Target, tRNA pseudouridine synthase B from Pseudomonadota: MTPNRSEVHPMPNGILLLDKPRGLSSNRALQTVRRALGARKAGHVGTLDPLATGMLPICLDEATKIIALIEGGRKAYAFGISLGTRTATGDAEGAVVETQPVPVSTPQQIEAVLSGFRGEQQQVPPMYSALKRDGEPLYRLARAGIEVERAPRRVVLYRLELRAQLPDRLVLECECSKGTYVRVLAEDIAAVLGTCGHVDELRRLWVEPFAATTMLTLEATLADPSQALRSLLPADQAVLALPPLAFAEREVQALQQGQAVSGAAAGTLPAGVSAQVAATGTVAMPAALRVRLYRLSGEFLGLGEIVGGQVLPRRLFVT

Starting binder, a 65-residue minibinder: MSDDKEYEKAKSKFYRELLKAIKEKNKKGKKKRLRRLLRRVRRSKNKAARKFAIKQIELVLSRLE

This is the structural model for those sequences.
């Protein structure tokens, strides 16, 4: 179907916090949402495995320009560990490759084990991952039966809590740094308990910077796309760690033409523009400083960079 | 310098060594590596990390037989 050239089609320039259902890939969930909401472009922030449920942020249309700046925050998960069986993938989708007896553990023994995982630690990334060796994703090598040595990576567990204990299963919650593999954590917890194990249920509760924001299910999104569109987060909500600058129309026109403007020309921030919030490691701090750009009206223009007192346009939204 | 940072580094290093020992395929090899780790931990000067590490190694050893 060809769009009518005489019509104005407002773009849904925002972020949907999707509660992804189990069994659907991140890309299939993305395309389903994109079509239902009438977006021309979409991208998801990070990836959830098909078995996983929970928060998958989806940027629509012009909001896709900021995806790279959103990635890299803390994440929280709820997960289940099946004890006594190890699988090829480290989760319930893989074939069972090992079985061991499950020793009886007291809650105090489990807590002691968990306390050892809190804080800084090293993880060897799993072979079933999107990491690359010589241009090849590890998961492709793993499917081909090829195993390669992988360097340990630093991760941090800020929180790790037992929610339920069953004879052959633990239910846990965690808050962790970027790059943490819950499948590896689950296997390692089971190993220190004296058995083996795998993740049998995985839910991403939130990913920074969206920890305080309500998700919308795929079902609800499809049932009422108009309500889903009204519920989109404004794109600048994803980059509140960056300092805001507002400019009058002369400076905005210069920025939109690719020209630098003086940072000293910035005006008073409008009441509707949120102040900068504390960074949680989502933005690198180079010699040049990235900023959010606004009109004095409060309209978000996109991103800029301060270099030597000058503000350079970087990723401006076209609306 | 924070003692908490030193404790966290010692704990992280210990758990990495513990997991290496546990992942040895041979049960006799697991016990040998765990006992070697236990001897090394007992010589550690970090008293809080030493006590915790001994407890964890002994838990795993008790469950291998």
């Amino acid at each position: 179907m060809t769009p009518n050239r005489s019509e104005v089609h407002p773009m849904p320039n925002g972020i949907l916090l999707l509660d992804k259902p189990r069994g659907l890939s991140s890309n299939r969930a993305l395309q389903t949402v994109r079509r239902a909401l009438g977006a021309r472009k979409a991208g998801h922030v990070g990836t959830l495995d098909p078995l996983a449920t929970g928060m998958l942020p989806i940027c629509l249309d012009e909001a896709t320009k900021i995806i790279a700046l959103i990635e890299g925050g803390r994440k929280a998960y709820a997960f289940g560990i099946s004890l006594g069986t190890r699988t090829a993938t480290g989760d319930a989708e893989g074939a069972v490759v090992e079985t061991q007896p499950v020793p009886v553990s007291t809650p105090q023994q489990i807590e002691a084990v968990l306390s050892g995982f809190r804080g800084e630690q090293q993880q060897v990334p799993p072979m079933y991952s999107a990491l690359k060796r010589d241009g090849e994703p590890l998961y492709r090598l793993a499917r081909a039966g090829i195993e390669v040595e992988r360097a340990p990576r630093r991760v941090v567990l800020y929180r790790l809590e037992l929610r339920a204990q069953l004879p052959d299963r633990l239910v846990l919650e965690c808050e962790c740094s970027k790059g943490t593999y819950v499948r590896v954590l689950a296997e390692d917890i089971a190993a220190v308990l004296g058995t083996c194990g795998h993740v049998d249920e995985l839910r991403r509760l939130w990913v920074e910077p969206f920890a305080a924001t309500t998700m919308l299910t795929l079902e609800a999104t499809l049932a009422d796309p108009s309500q889903a569109l009204r519920s989109l987060l404004p794109a600048d909500q994803a980059v509140l760690a960056l300092p805001p600058l507002a400019f009058a129309e002369r400076e905005v026109q210069a920025l939109q033409q690719g020209q630098a403007v003086s940072g000293a020309a910035a005006g008073t921030l409008p009441a509707g523009v949120s102040a900068q919030v504390a960074a949680t490691g989502t933005v690198a701090m180079p010699a040049a400083l990235r900023v959010r750009l606004y009109r004095l009206s409060g309209e978000f223009l996109g991103l800029g960079e301060i270099v030597g007192g000058q503000v350079l346009p970087r990723r401006l939204f076209v609306t | 310098m924070s003692d908490d940072k030193e404790y966290e580094k010692a704990k992280s290093k210990f758990y990495r060594e513990l997991l290496k020992a546990i992942k040895e395929k041979n049960k006799k090899g697991k016990k040998k590596r765990l006992r070697r780790l236990l001897r090394r931990v007992r010589r550690s000067k970090n008293k809080a990390a030493r006590k915790f590490a001994i407890k964890q190694i002994e838990l795993v050893l008790s469950r291998l037989e």

The site lay across two helical stretches of the target, one carrying Gln109, Ala112, Val113, Gly116 and Phe117, the other Asp188, Ala191, Val192 and Leu193. This largely nonpolar surface was bordered by a loop at Pro103 to Ser105 and a strand at Glu120 to Gln122. The binder met it with its first and third helices.

Every structure and binding outcome here was computed, not measured. Each design was made from the template, meaning the best binder so far, and compared with it. Substitutions always refer to the binder.

Given Arg63Glu, the model expected greatly diminished binding. In the template, Arg63 on the third helix lay against the target's Pro103 and hydrogen-bonded to Ser105, Gln109 and the backbone of Val104 and Leu193. The glutamate variant could not be placed reliably on the target. Backbone carbonyls need hydrogen-bond donors, so a shorter, negative side chain with none to offer was probably a poor fit.

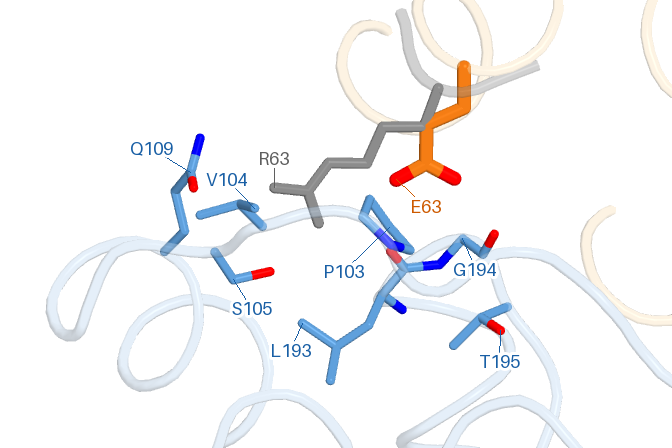
Arg63Glu laid onto the template's pose near the target's Pro103, Ser105, Gln109 and Leu193, with the old side chain gray, the new one orange and target residues blue. Dashes in these pictures mark polar contacts in a single prediction; the text goes by what most predictions agree on, which may be fewer bonds.

The Arg63Gln variant was predicted to bind far less strongly than the template. Gln63 rested against the target's Gln100 and made none of arginine's hydrogen bonds. The whole binder shifted, gaining some contacts along its third helix while its Ser12 and Tyr15 lost their bonds to the target backbone. Even a neutral donor was apparently no replacement for arginine.

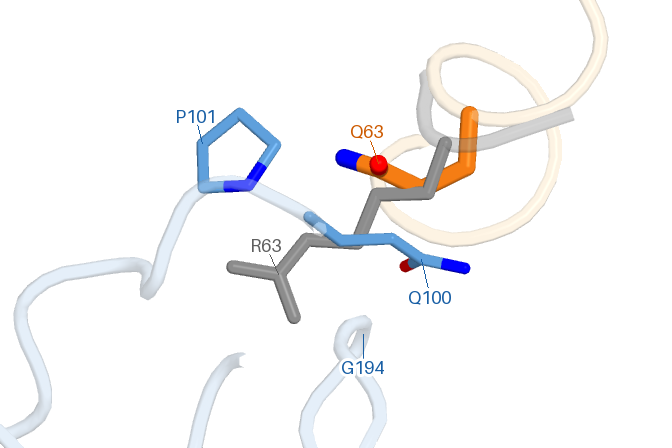
Arg63Gln near the target's Gln100, Pro101 and Gly194, with the old binder laid onto the new pose.

With Lys11Trp and Leu59Thr applied together, predicted binding went down sharply. Lys11, on the first helix, had lain against the target's Gly116, whereas Trp11 sat on Ala112. On the third helix, Leu59 had grazed the target's Gln109, Val113 and Val192, whereas Thr59 met Gly194. The binder had moved, and its Ser12 and Tyr15 again lost their original backbone bonds. Either the bulky ring or the smaller, polar threonine could have been responsible.

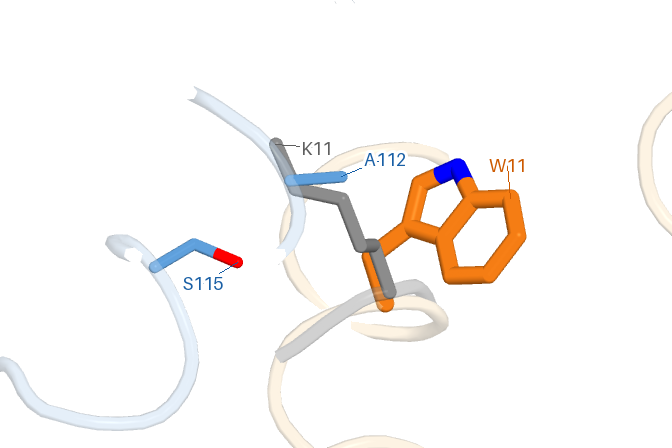
Lys11Trp near the target's Ala112 and Ser115, with the old binder laid onto the new pose.

The Lys55Leu and Ser62Ala substitutions together reduced predicted affinity. Neither third-helix position touched the target consistently, before or after, so the contacts did not explain the loss.

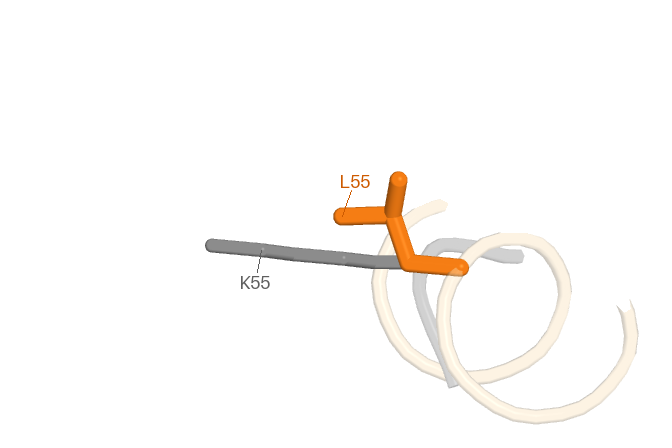
Lys55Leu, with no target residue close enough to be drawn.

Modelled binding strength for Arg63Ile seemed lower than for the template. Ile63 leaned on the target's Leu193, but its hydrocarbon side chain could make none of arginine's hydrogen bonds. Elsewhere, the binder's Ser12 and Tyr15 lost their backbone bonds, and its Glu8 gained one to the target's Glu120 at the price of bringing like charges together. The drop was milder than with glutamate or glutamine, perhaps because nonpolar packing offered some compensation.

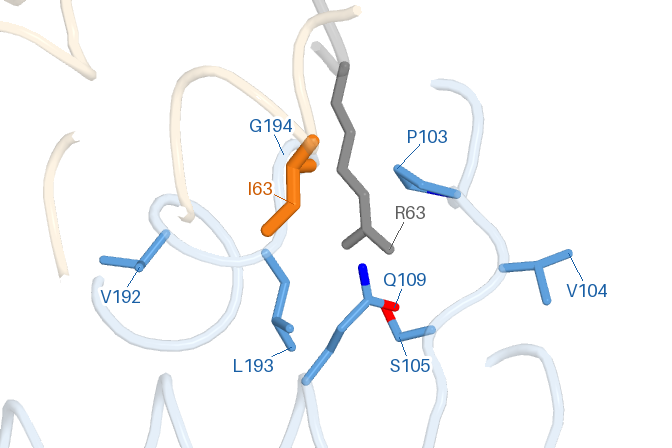
Arg63Ile among the target's Pro103, Ser105, Gln109 and Leu193.

For Lys23Phe, the model expected severely diminished binding. Lys23, on the first helix, had formed a salt bridge with the target's Asp188, and the variant found no dependable binding position. The likely cause was trading a complementary charge for a large nonpolar ring beside an acidic group.

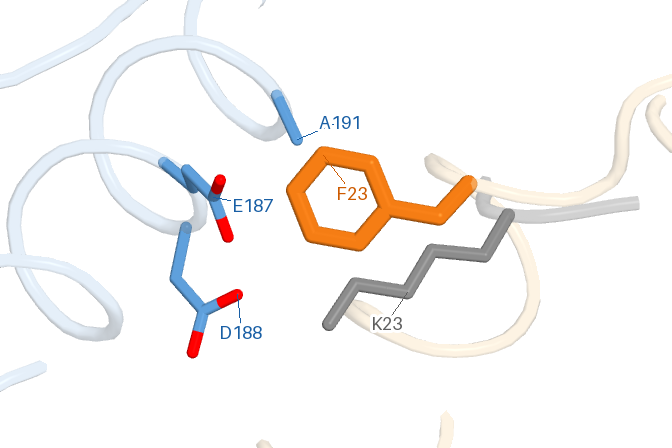
Lys23Phe laid onto the template's pose near the target's Glu187, Asp188 and Ala191.

The Lys13Glu variant was predicted to bind more strongly than the template. Neither residue at this first-helix position made lasting contact with the target, so any benefit was presumably indirect. The binder was rich in lysine and arginine, and a negative charge may have eased repulsion within it. Glu13 was carried forward into the new template.

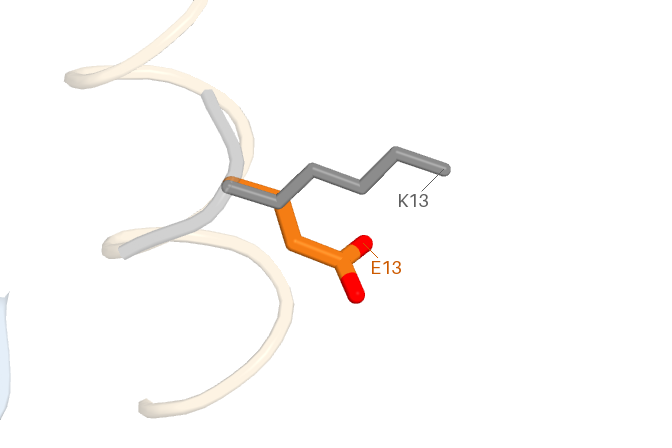
Lys13Glu, with no target residue close enough to be drawn.

When Arg63Tyr was applied, predicted binding fell steeply. Tyr63 packed against the target's Pro103, Leu193 and Gly194 and still hydrogen-bonded to Ser105, but the bonds to Gln109 and the backbone were gone. The binder's Leu19 and Gln56 also lost some packing. Filling the space was apparently not enough, since a hydroxyl on a rigid ring cannot reach several partners as arginine's charged tip can.

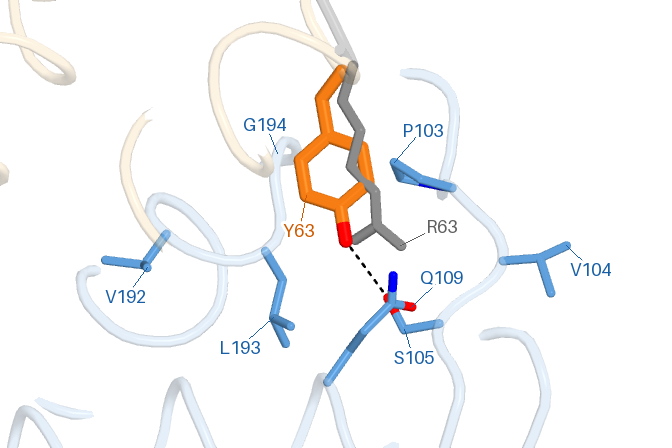
Arg63Tyr among the target's Pro103, Ser105, Gln109, Leu193 and Gly194.

The Tyr15Ser and Arg16Ala pair lowered predicted affinity. Tyr15, midway along the first helix, had covered the target's Gly116, Phe117 and Val192 and hydrogen-bonded to the backbone of Val113. Ser15 made only a bond to the Gly116 backbone, although the binder's Leu19 picked up contact with Phe117. Ala16 gave up arginine's faint touch on the target's Gln122. Lost nonpolar cover at position 15 was a plausible cause, but the two effects could not be separated.

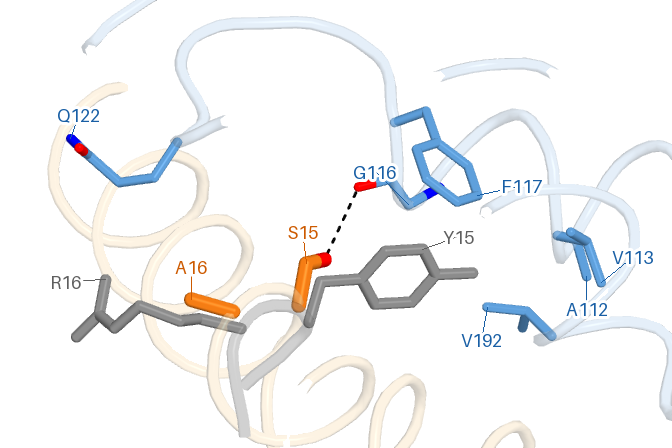
Tyr15Ser and Arg16Ala near the target's Val113, Gly116, Phe117, Gln122 and Val192.

Predicted binding strength for Tyr15Met seemed higher than for the template. Met15 kept the packing against the target's Gly116 and Phe117 while giving up the Val113 hydrogen bond and the Val192 contact. That bond was therefore dispensable. Glycine leaves a shallow hollow in a helix surface, and a flexible, nonpolar methionine may have settled there more comfortably than a ring, while covering it better than serine. Met15 joined Glu13 in the template.

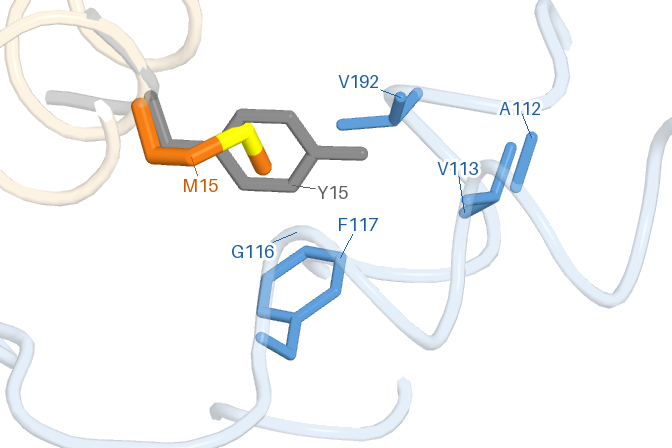
Tyr15Met near the target's Val113, Gly116, Phe117 and Val192.

Given Glu8Tyr and Leu19His, the model expected much weaker binding. On the first helix, Glu8 had only brushed the target's Arg118, while Leu19 had packed against Asp188 and Val192. No trustworthy complex emerged for the variant. A polar histidine on the nonpolar patch was the more obvious suspect, though the tyrosine could not be ruled out.

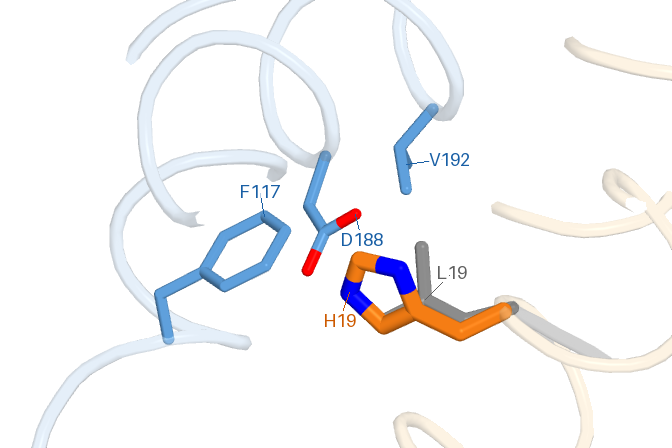
Leu19His laid onto the template's pose near the target's Phe117, Asp188 and Val192.

The variant carrying Leu19Phe and Gln56Leu was predicted to bind about as strongly as the template. Phe19 kept leucine's contacts and added the target's Phe117. On the third helix, Leu56 touched the target's Ala112 as well as Val113, which Gln56 had already reached, and the binder's Phe52 gained contact with Ser115. However, the binder lost its Lys23 salt bridge, its Ser12 hydrogen bond and its Lys11 packing. Gains and losses may have cancelled, and the template stayed unchanged.

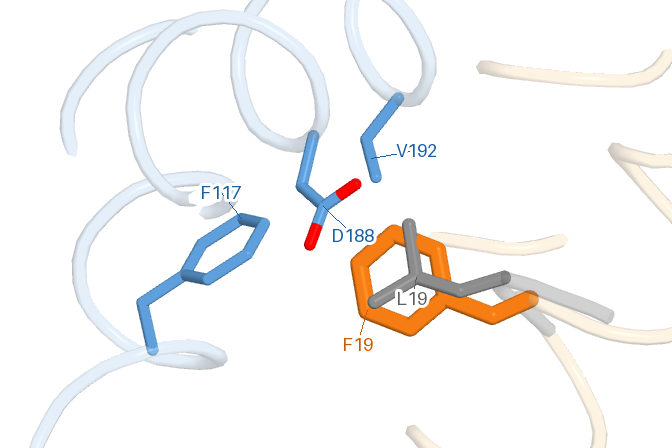
Leu19Phe near the target's Phe117, Asp188 and Val192.

With Leu59Val, predicted binding went down. Leu59 had lightly touched the target's Gln109, Val113 and Val192, while the shorter valine only skimmed Gln109. Those marginal contacts may have mattered, or valine, which branches close to the backbone, may have suited this part of the helix less well.

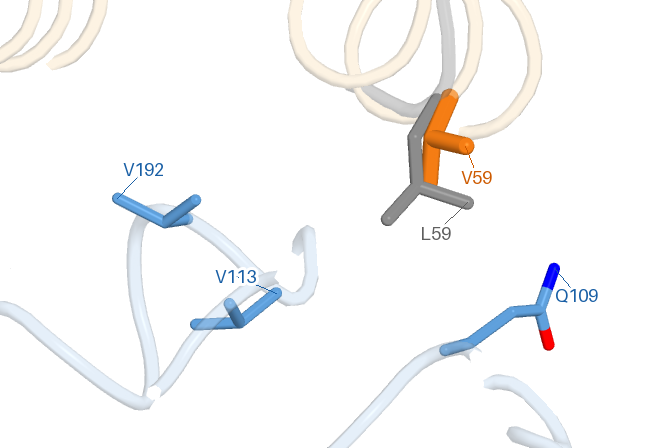
Leu59Val near the target's Gln109, Val113 and Val192.

The Glu8Gln and Gln56Ile substitutions together enhanced predicted affinity. Gln8 brushed the target's Arg118 much as glutamate had. Ile56 extended glutamine's contact with the target's Val113 to include Ala112, setting hydrocarbon against hydrocarbon. That made chemical sense, but removing a negative charge near the target's Glu120 might also have helped, and neither change was tested alone. Both went into the template.

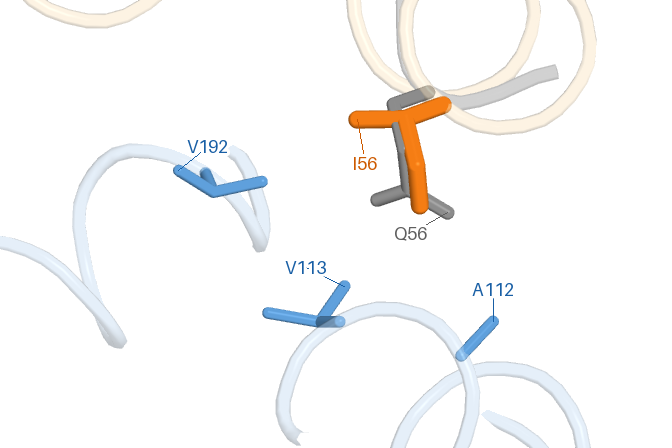
Gln56Ile near the target's Ala112, Val113 and Val192.

Modelled binding strength for Gln8Asn with Ser12Thr seemed roughly level with the template. The shorter Asn8 lost the faint contact with the target's Arg118, while Thr12 preserved serine's hydrogen bond to the Glu120 backbone. Either small hydroxyl residue appeared able to serve there. The template kept Gln8 and Ser12.

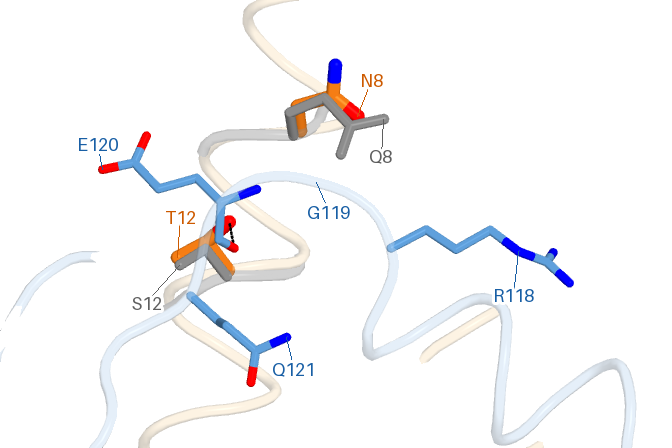
Ser12Thr and Gln8Asn near the target's Arg118, Gly119, Glu120 and Gln121.

For Lys23Arg, the model expected essentially unaltered binding. Arginine made the same salt bridge to the target's Asp188 that lysine had. Taken with the phenylalanine result, this suggested that the position favored a long, positive side chain of either kind. Lys23 stayed.

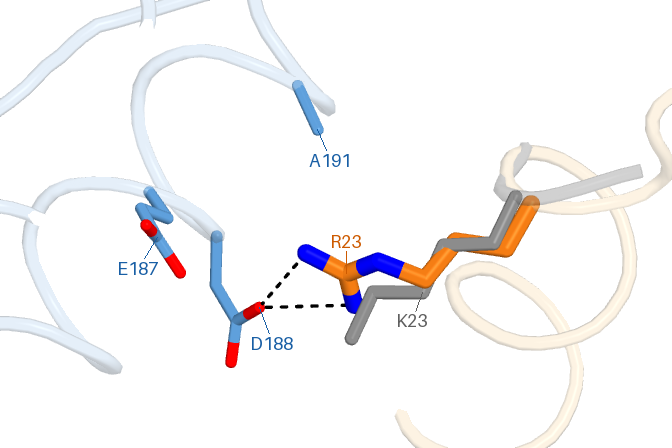
Lys23Arg near the target's Glu187, Asp188 and Ala191.

The variant with Lys11Glu and Arg63Gln was predicted to bind far less strongly than the template. By now, Lys11 was hydrogen-bonding to the backbone of the target's Ser115 and Arg118 as well as lying on Gly116, and Arg63 still held its network at the loop. With both replaced, the binder could not be positioned with any certainty. Arg63Gln had already been very costly alone, so the share due to Glu11 was unclear, although glutamate could not donate lysine's hydrogen bonds.

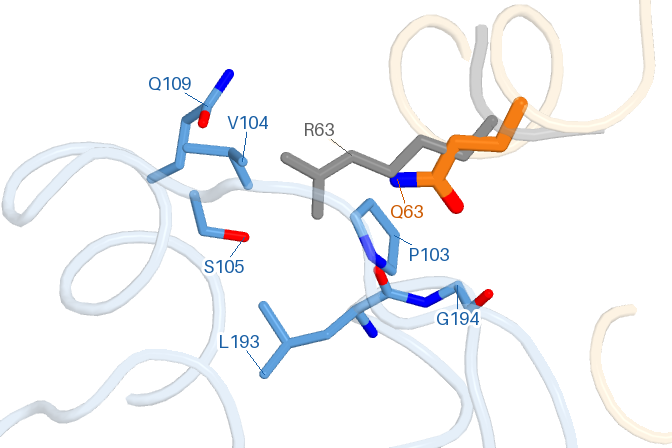
Arg63Gln laid onto the template's pose near the target's Pro103, Ser105, Gln109 and Leu193.

The best design overall carried Glu8Gln, Lys13Glu, Tyr15Met and Gln56Ile. It was predicted to bind far better than the starting binder, and its interface was modelled with confidence.

Final binder: MSDDKEYQKAKSEFMRELLKAIKEKNKKGKKKRLRRLLRRVRRSKNKAARKFAIKIIELVLSRLE

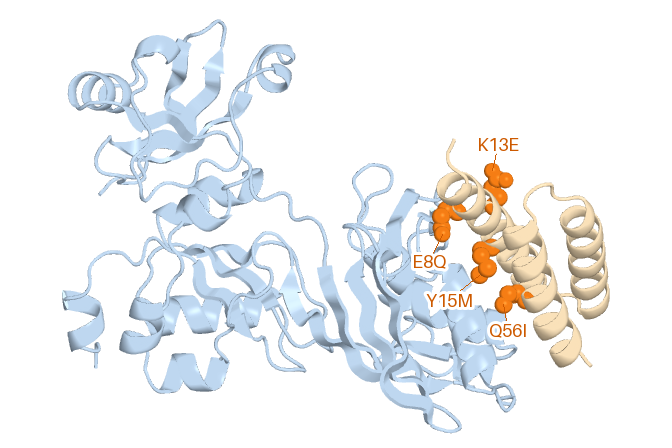
The whole final complex, with the target pale blue, the binder pale orange and the side chains that differ from the start shown as orange spheres.

For this target, the predictions favored a nonpolar center with polar anchors around it. The clearest requirement was the binder's Arg63, bonding to the target's Ser105, Gln109 and nearby backbone. Position 23 did well with lysine or arginine facing the target's Asp188. Position 12 accepted serine or threonine against the target's Glu120 backbone, and Lys11 supplied further backbone bonds, though it was never changed alone.

In the center, the predictions favored methionine at binder position 15 over the target's Gly116 and Phe117, and leucine at 59. Position 19 appeared to suit a hydrophobic side chain, as did 56 against the target's Ala112 and Val113, although both were tested only in pairs. The binder's Leu18, Ile22, Phe52 and Val60 completed the packing and were never varied. Away from the interface, glutamate was preferred to lysine at 13.

The predictions argued against replacing Arg63, putting phenylalanine at 23 or shortening Leu59. Less certainly, because they came in pairs, they also discouraged serine at 15, histidine at 19, and tryptophan or glutamate at 11.